The target is a WXG100 family type VII secretion target from Bacillota, possibly a single domain of the protein.

Target sequence: MNGHVMMNSSMLKKEIMEMRQQMMKVKDSLKWMEERSAMLQEHWEGEAGTTWVNTFMEWLRMDTEHVTAMQEILDRAEQMGILLAAVEQNNIMRAQEV

Starting minibinder sequence: QSAKDLLKSLAKSLKSIAKDKIQQIKEVKDPDGKDAQEAILDDLELVKNLISVIEILEKLLDADDEDIEEMEEFKEEIEELKEEIKKKLK

This is the structural model for those sequences.
């Protein structure tokens, strides 16, 4: 990929920051879903809507697992970006030693 | 390299999840009541934000045109579902 030839640390850092901003929106949405689930359970207990509430709770459980996995991978990508930036800086300094 | 493989695997998993979520929401026709409709809107917003993360991952992976077009189709489906549900809330 041609992007790697251009010492991708700066581009990787920018994209990670954008992903963190989007992840904040995802976490906010998950928080709203959690609050909504409590309201739904209180109002629909023992009614024909039990199937719908169960479906929504399954969505919430799956989304929680996926947000957690995304956060873990984003953390690893960020650490890779830090390491890449350190290597790039070290290469620049070695080129200047003469 | 191993991090790029990890991001590729994540993007693939998240695309499958978004596709399944959109299909599940389409199968729930005529949800009961205003609270159920608002719950579906909350989940659609989460999926939309998830798709935005997938787009960023695809940029990092230098994705081809087919993958990018697929993501735009998911966005369009999500917006259509959101508008349909918002009409019912009026």
């Amino acid at each position: 990929m041609n992007g790697h030839v251009m010492m991708n640390s700066s581009m990787l850092k920018k994209e990670i920051m954008e992903m963190r901003q989007q992840m904040m929106k995802v976490k906010d949405s998950l928080k709203w879903m959690e609050e909504r689930s409590a309201m739904l359970q209180e109002h629909w207990e023992g009614e024909a809507g039990t199937t719908w509430v169960n479906t929504f709770m399954e969505w919430l459980r799956m989304d929680t697992e996926h947000v957690t996995a995304m956060q873990e991978i984003l953390d690893r990508a960020e650490q890779m970006g830090i390491l890449l930036a350190a290597v790039e800086q070290n290469n620049i300094m070695r080129a200047q030693e003469v | 390299q191993s991090a790029k493989d990890l991001l590729k695997s994540l993007a693939k998993s998240l695309k499958s999840i978004a596709k399944d979520k959109i299909q599940q929401i389409k199968e729930v026709k005529d949800p009961d009541g205003k609270d159920a409709q608002e719950a579906i809107l909350d989940d659609l917003e989460l999926v939309k934000n998830l798709i935005s993360v997938i787009e960023i991952l695809e940029k990092l992976l230098d994705a081809d045109d087919e993958d990018i077009e697929e993501m735009e189709e998911f966005k369009e489906e999500i917006e259509e579902l959101k508008e349909e549900i918002k009409k019912k809330l009026k």

Every structure and binding outcome here is a prediction from computer modelling, and none was measured.

## Step 1: Ala36→Phe

The first mutation was Ala36→Phe, in the binder's second helix. The starting design had no reliably modelled placement on the target, so the alanine had no known partners. The variant was predicted to keep about the same affinity. Its placement was just as uncertain, leaving no contacts to interpret, and the starting design remained the running best.

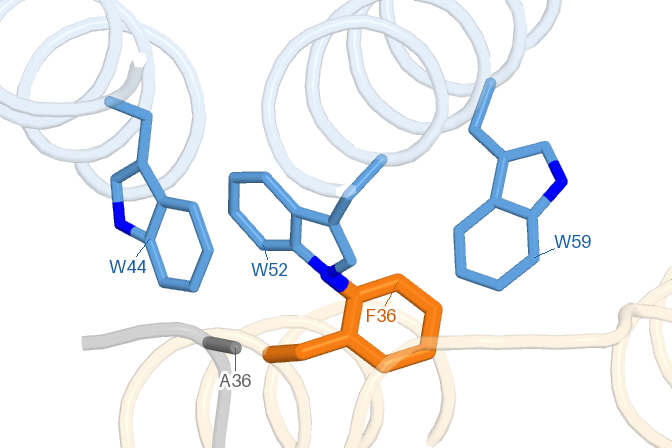
Binder Ala36→Phe, with the old side chain in gray, the new one in orange, and target Trp44, Trp52 and Trp59 in blue. Throughout, dashed lines are the polar contacts of just the one model drawn; the text goes by what most predictions agree on, which may be fewer bonds.

## Step 2: Leu14→Met, Asn49→Ser and Lys59→Leu

Leu14→Met in the binder's first helix came with Asn49→Ser and Lys59→Leu in the second. None of the old residues had dependable contacts. The predicted change in binding was a decrease. The model still could not place the binder with confidence, so the loss had no structural explanation, and all three mutations were dropped.

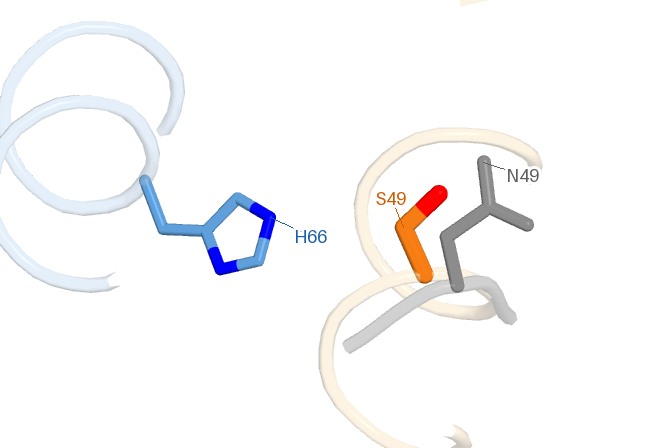
Binder Asn49→Ser near target His66, with the old binder laid onto the new pose.

## Step 3: Gly33→Asp and Leu50→Gln

Gly33→Asp changed the loop before the binder's second helix, and Leu50→Gln changed the helix itself. Neither old residue had identifiable partners. With this pair, binding was expected to increase relative to the running best, and both mutations were kept.

A defined interface now appeared. Asp33 hydrogen-bonded to target His43 and Trp44 and rested against the tryptophan. Gln50 lay against target Val26, His66 and Met70, with a hydrogen bond to the histidine. Hydrogen bonds depend on direction and may have helped settle one orientation, though either mutation could have been responsible.

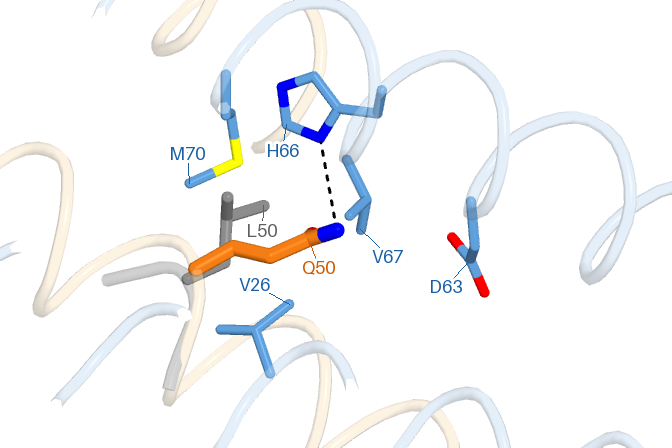
Binder Leu50→Gln among target Val26, Asp63, His66, Val67 and Met70.

## Step 4: Ile17→Ser

Ile17→Ser replaced a first-helix residue that leaned on target His66. The target was predicted to find this binder a tighter partner, and it became the running best.

Ser17 only grazed target Met62 and His66, but contacts shifted along the helix. Binder Leu6 gained target Ile73 and Arg76, and binder Leu10 gained His66. Meanwhile binder Leu7 lost target Met80, and binder Leu14 lost target Met70 and Ile73. Removing a bulky hydrophobic group probably let the helix settle more favorably, so a residue can help even while touching less.

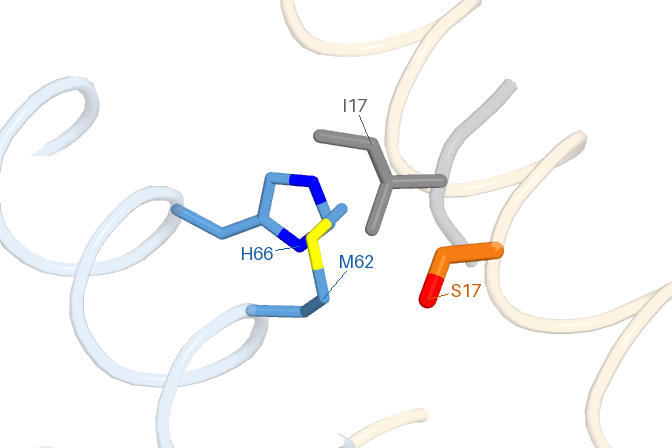
Binder Ile17→Ser beside target Met62 and His66, with the old binder laid onto the new pose.

## Step 5: Ser17→Phe and Asp35→Ile

Ser17→Phe was paired with Asp35→Ile in the second helix. The serine had lightly touched target Met62 and His66, and the aspartate had brushed target Arg36 and Leu40. Predicted affinity declined, and the pair was discarded.

Phe17 pressed against Met62 and His66, while Ile35 met target Leu40 and His43. Binder Leu14 regained target Met70 and Ile73, and binder Leu6 lost Ile73 and Arg76, partly reversing the previous shift. The large ring may have displaced the helix, but removing a negative charge near target Arg36 could also have mattered.

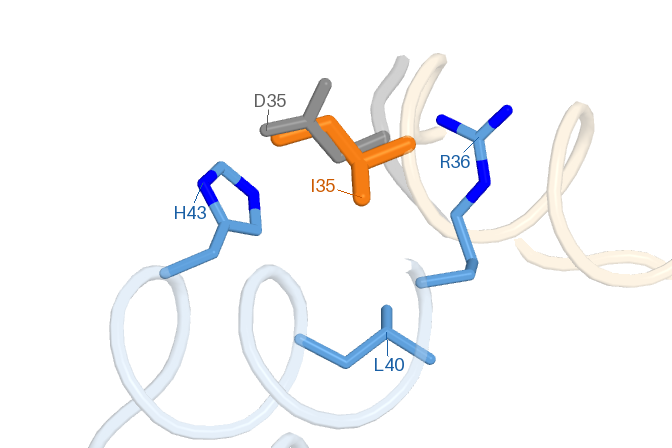
Binder Asp35→Ile near target Arg36, Leu40 and His43.

## Step 6: Ala39→Met, Gln50→Met and Glu55→Met

Ala39→Met, Gln50→Met and Glu55→Met all fell in the second helix. Ala39 had contacted target Arg36 and Phe56, Gln50 had sat against target Val26 and Met70, and Glu55 had no lasting partner. The variant gained affinity in the model, and all three mutations were carried forward.

Met39 kept the alanine's partners and added target Met33 and Ser37. Met50 retained Val26 and Met70, while Met55 stayed off the interface. Nearby, binder Leu46 traded target Ser29 for Met33. Flexible, nonpolar methionine plausibly filled space at position 39 and suited the greasy neighbors of position 50, but the contributions could not be separated.

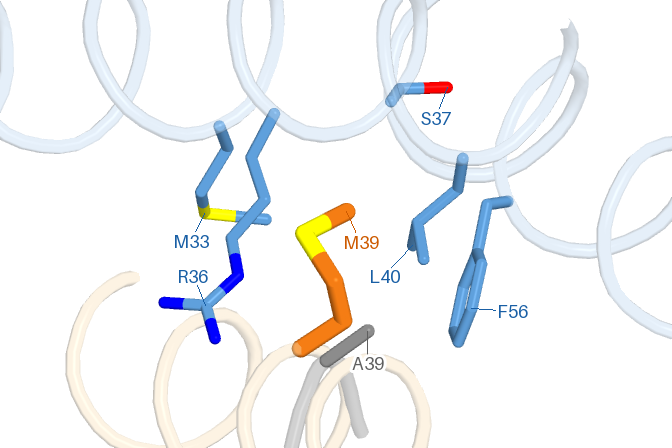
Binder Ala39→Met among target Met33, Arg36, Ser37, Leu40 and Phe56.

## Step 7: Ser52→Ile

Ser52→Ile altered a second-helix residue with no persistent target contact. The computed change in binding was essentially none, and the running best stood. Ile52 reached target Gln22, and binder Met50 picked up target His66, while binder Ala36 lost target Phe56. A hydrophobic group meeting a polar glutamine at the rim probably had little to offer.

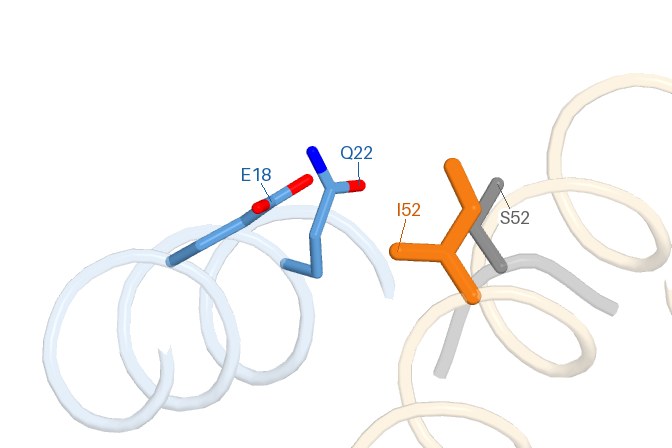
Binder Ser52→Ile near target Glu18 and Gln22.

## Step 8: Ala3→Val and Asn49→Gly

Ala3→Val, near the start of the first helix, accompanied Asn49→Gly in the second. Ala3 had rested on target Arg76, and Asn49 had skimmed target Gln22 and Val26. Binding was expected to stay level with the running best, so neither was adopted. Both new residues had the same partners as the old ones, suggesting that these positions depended little on side-chain size.

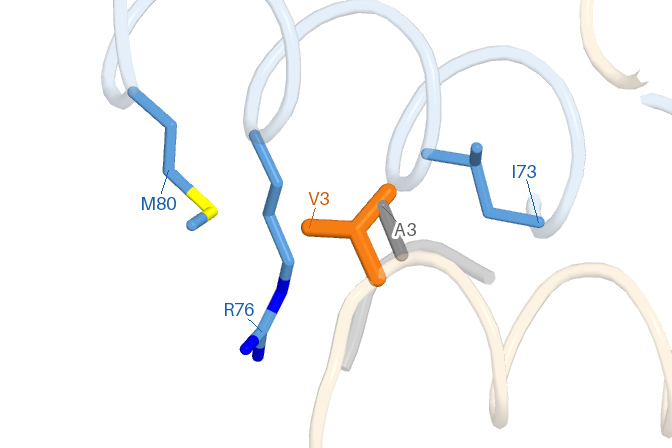
Binder Ala3→Val near target Ile73, Arg76 and Met80.

## Step 9: Ala3→Val and Val53→Ile

Ala3→Val returned, this time with Val53→Ile. The alanine had touched target Arg76, while Val53, in the second helix, nestled among target Met19, Gln22, Met23 and Met70. The target was predicted to find this an essentially unchanged partner, and the pair was set aside.

Val3 kept Arg76. Ile53 held Gln22 and Met70 but lost Met19 and Met23, and binder Met50 lost target Val26. Valine apparently filled this site well enough that extra bulk brought no advantage.

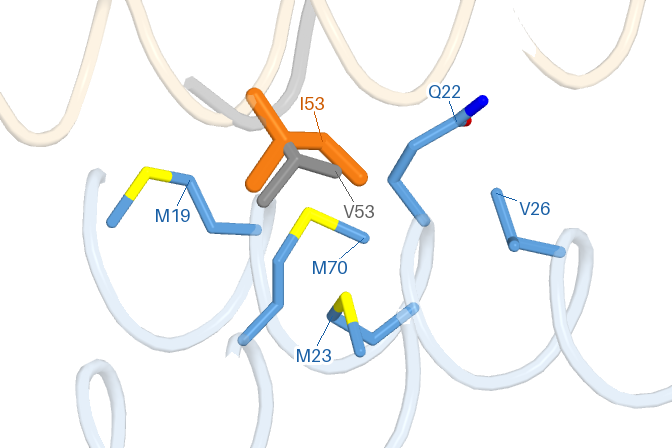
Binder Val53→Ile among target Met19, Gln22, Met23, Val26 and Met70.

## Step 10: Ile56→Gly

Ile56→Gly removed a second-helix side chain that lay against target Glu15 and Met19. Modelled affinity held steady, and the running best kept its isoleucine. Gly56 retained only faint contact with Met19, while neighboring binder Leu57 gained target Leu74. Either that contact compensated or the isoleucine had contributed little.

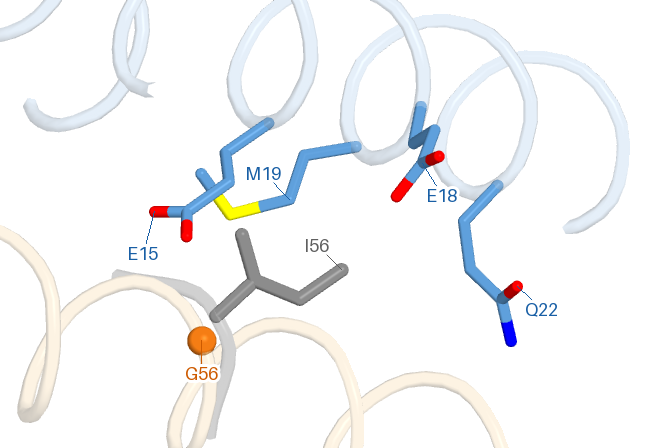
Binder Ile56→Gly near target Glu15, Glu18, Met19 and Gln22.

## Step 11: Leu6→Tyr, Ser13→Arg and Ala36→Leu

Leu6→Tyr and Ser13→Arg in the first helix were combined with Ala36→Leu in the second. Leu6 had contacted target Ile73, Ser13 had hydrogen-bonded to target His66, and Ala36 had been tucked against target Trp44 and Phe56. The variant was predicted to lose affinity and was not kept.

Tyr6 left Ile73 for target Arg76 and a hydrogen bond to target Glu72. Arg13 found no stable partner, and Leu36 moved to target Trp52. Binder Ser17 took over the bond to His66, but binder Leu10 lost His66 and target Ala69, and binder Leu14 returned to target Met70. The larger side chains probably disturbed the seating of the first helix, although no single mutation could be blamed.

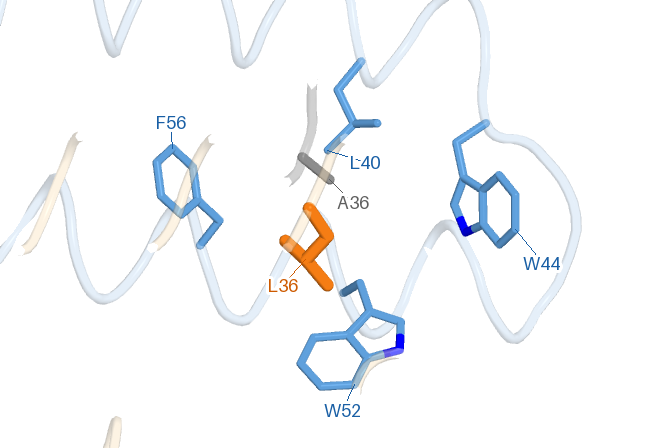
Binder Ala36→Leu among target Leu40, Trp44, Trp52 and Phe56.

## Step 12: Gln24→Phe

Gln24→Phe replaced a first-helix residue that hydrogen-bonded to target Trp59. The predicted effect on binding was negligible, and the glutamine stayed. Phe24 lay against target Trp52, Thr55 and Trp59, while binder Val53 lost target Met23. Aromatic packing seems to have roughly repaid the lost hydrogen bond.

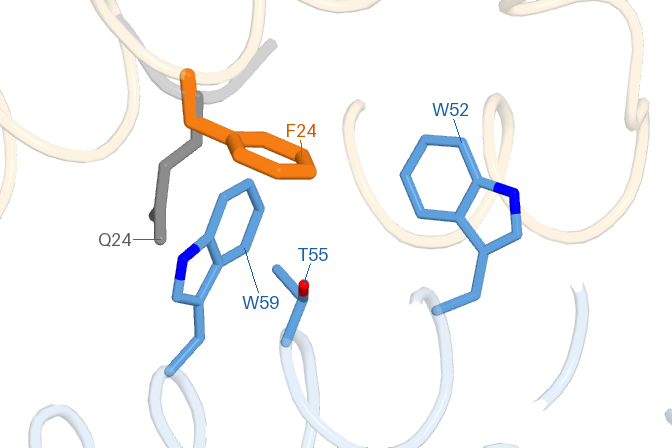
Binder Gln24→Phe beside target Trp52, Thr55 and Trp59.

## Step 13: Lys59→Gly

Lys59→Gly, late in the second helix, removed a side chain that only brushed target Glu15. Binding was expected to remain on a par with the running best, which was retained. Gly59 had no consistent contact with the target. Despite their opposite charges, the lysine and glutamate had probably interacted too loosely to matter.

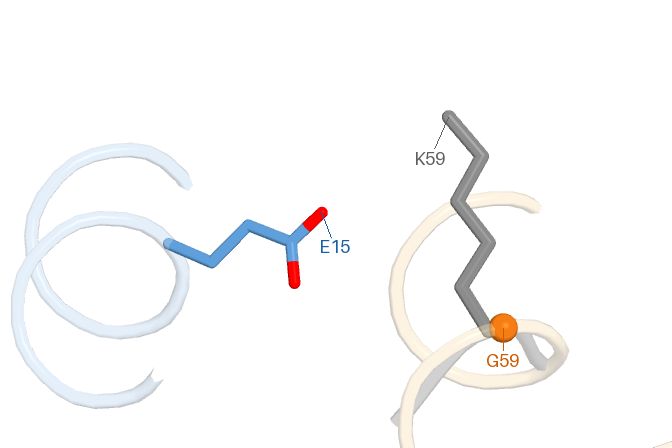
Binder Lys59→Gly near target Glu15.

## Step 14: Glu73→Lys

Glu73→Lys reversed a charge in the binder's third helix, at a residue with no regular target partner. In the model, the target found this an equivalent partner, and the mutation was left behind. Lys73 also stayed clear of the target, so its charge was probably too remote to count.

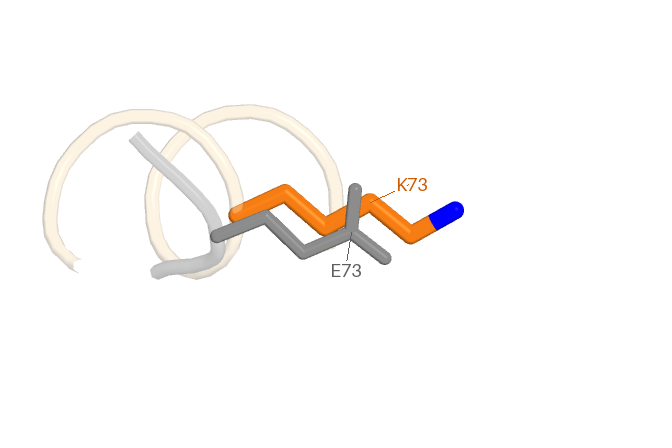
Binder Glu73→Lys, with no target residue close enough to be drawn.

## Step 15: Ser17→Leu, Ser52→His and Lys59→Tyr

Ser17→Leu in the first helix joined Ser52→His and Lys59→Tyr in the second. Ser17 had grazed target Met62 and His66, Ser52 had lacked a partner, and Lys59 had skimmed target Glu15. Predicted affinity declined sharply, and the running best was unchanged.

Leu17 pressed on His66, His52 met target Gln22, and Tyr59 just reached target Met11. Binder Leu10 lost His66 and target Ala69, binder Ala3 lost target Arg76, and binder Leu14 again moved onto target Met70. That last contact had also accompanied isoleucine and phenylalanine at position 17, which made the leucine a suspect, though the other two mutations could have shared in the loss.

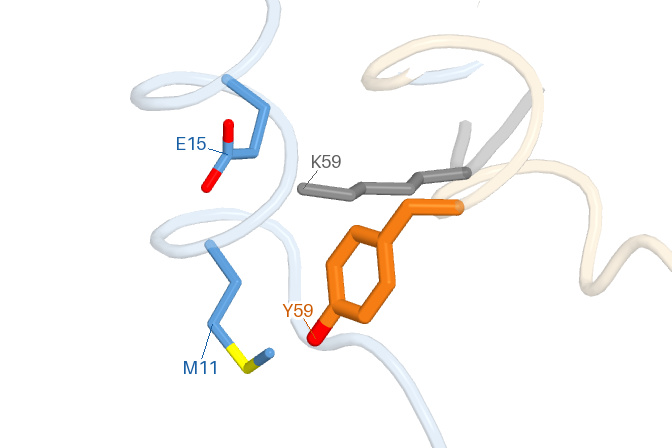
Binder Lys59→Tyr near target Met11 and Glu15.

## Step 16: Ser17→Gln

Ser17→Gln changed only the serine that lightly touched target Met62 and His66. The variant was computed to keep about the same affinity, and serine was retained. Gln17 made fuller contact with both residues. Binder Ala3 lost target Arg76, but binder Leu10 kept its partners. Since a long, flexible polar side chain fitted, the apparent problem at this position was hydrophobic bulk more than length.

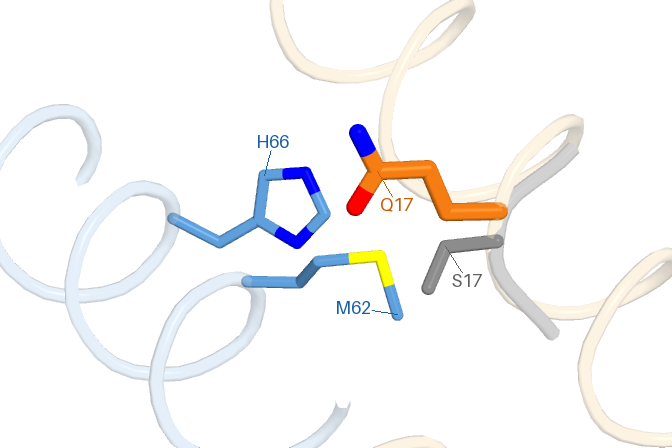
Binder Ser17→Gln beside target Met62 and His66.

## Step 17: Glu38→Asp

Glu38→Asp shortened a second-helix residue that lay along target Arg36 and formed a salt bridge with it. No appreciable change in binding was predicted, and the glutamate stayed. Asp38 scarcely reached the arginine, binder Asp35 lost its own salt bridge to it, and binder Leu60 lost target Leu12. These charge pairs were probably worth little, as is common where water competes for them.

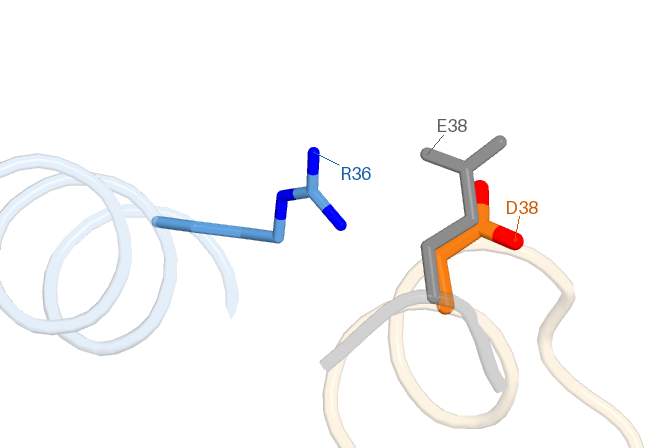
Binder Glu38→Asp beside target Arg36.

## Step 18: Ala36→Phe, Ser52→Ile and Leu60→Met

Ala36→Phe, Ser52→Ile and Leu60→Met were spread along the second helix. Ala36 had touched target Trp44 and Phe56, Ser52 had no regular partner, and Leu60 had rested on target Leu12 and Met19. Binding was expected to stay level with the running best, and none was adopted.

Phe36 switched to target Trp52, Ile52 reached target Gln22, and Met60 kept Met19 while trading Leu12 for target Glu15 and Ile16. Binder Leu10 lost target Ala69. The new contacts seem to have replaced others of similar value.

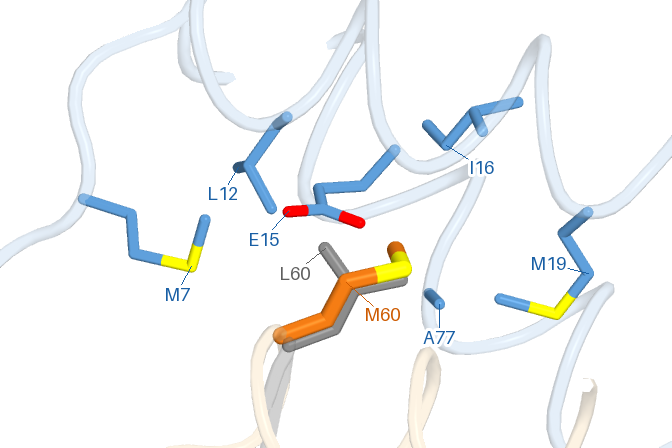
Binder Leu60→Met among target Met7, Leu12, Glu15, Ile16, Met19 and Ala77.

## Step 19: Asp42→Ala, Asn49→Gly and Leu60→Met

Asp42→Ala, Asn49→Gly and Leu60→Met also lay in the second helix. Asp42 had contacted target Met33, Asn49 had brushed target Gln22 and Val26, and Leu60 had met target Leu12 and Met19. The target was predicted to find this a comparable partner, so the running best stood.

Ala42 touched target Trp32 and Met33, Gly49 kept the same faint contacts, and Met60 lay against target Ile16 and Met19. The aspartate's charge appeared dispensable, and methionine again seemed a fair substitute for leucine.

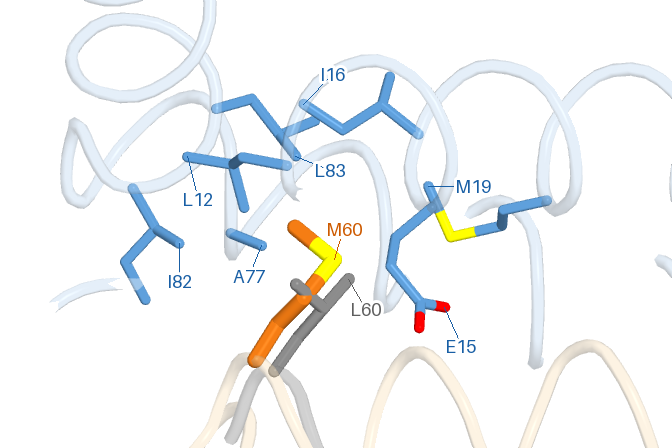
Binder Leu60→Met among target Leu12, Glu15, Ile16, Met19, Ala77, Ile82 and Leu83.

## The best design and what the target favors

The best design was the one from step 6, carrying Ile17→Ser, Gly33→Asp, Ala39→Met, Leu50→Met (by way of glutamine) and Glu55→Met. Its predicted binding was far better than that of the starting design, and its interface was modelled with confidence.

Final sequence: QSAKDLLKSLAKSLKSSAKDKIQQIKEVKDPDDKDAQEMILDDLELVKNMISVIMILEKLLDADDEDIEEMEEFKEEIEELKEEIKKKLK

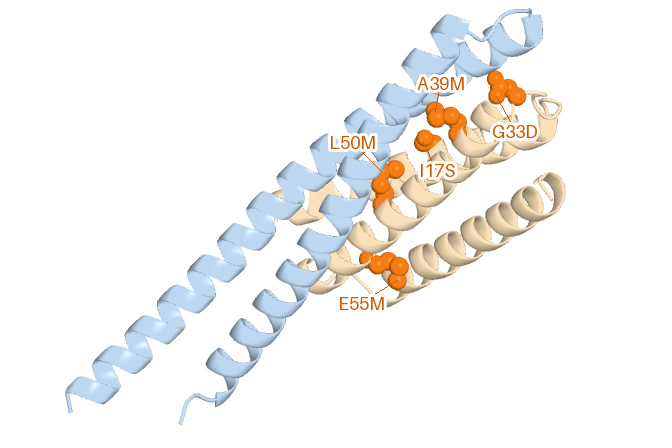
The final complex, with the target in pale blue, the binder in pale orange, and side chains that differ from the start as orange spheres.

The predictions favored two binder helices laying mostly nonpolar side chains along the target's methionine-rich, aromatic surface. In the first helix, Leu6, Leu7, Leu10 and Leu14 covered the target stretch from His66 to Ile73, with binder Ser13 hydrogen-bonding to His66. Binder Lys21, Gln24 and Ile25 gathered around target Trp59, and the lysine also paired with target Asp63. In the loop, binder Val28 and Pro31 met target Trp52, and binder Asp33 met target Trp44.

In the second helix, the favored design had Met39 between target Met33 and Phe56, Ile40 against the target's aromatic rings, and Leu46 and Met50 on target Val26. Medium-sized hydrophobic residues at binder positions 53, 57 and 60 surrounded target Met19. Of the retained mutations, only Ile17→Ser was tested alone, and the predictions favored a polar residue there, either serine or glutamine.

The models argued against bulky hydrophobic residues at binder position 17 and against enlarging positions 6, 13 and 36 together, both of which went with a rearranged first helix. They gave no reward for extra contacts at the rim, a charge reversal in the third helix, or larger side chains at sites that were already filled.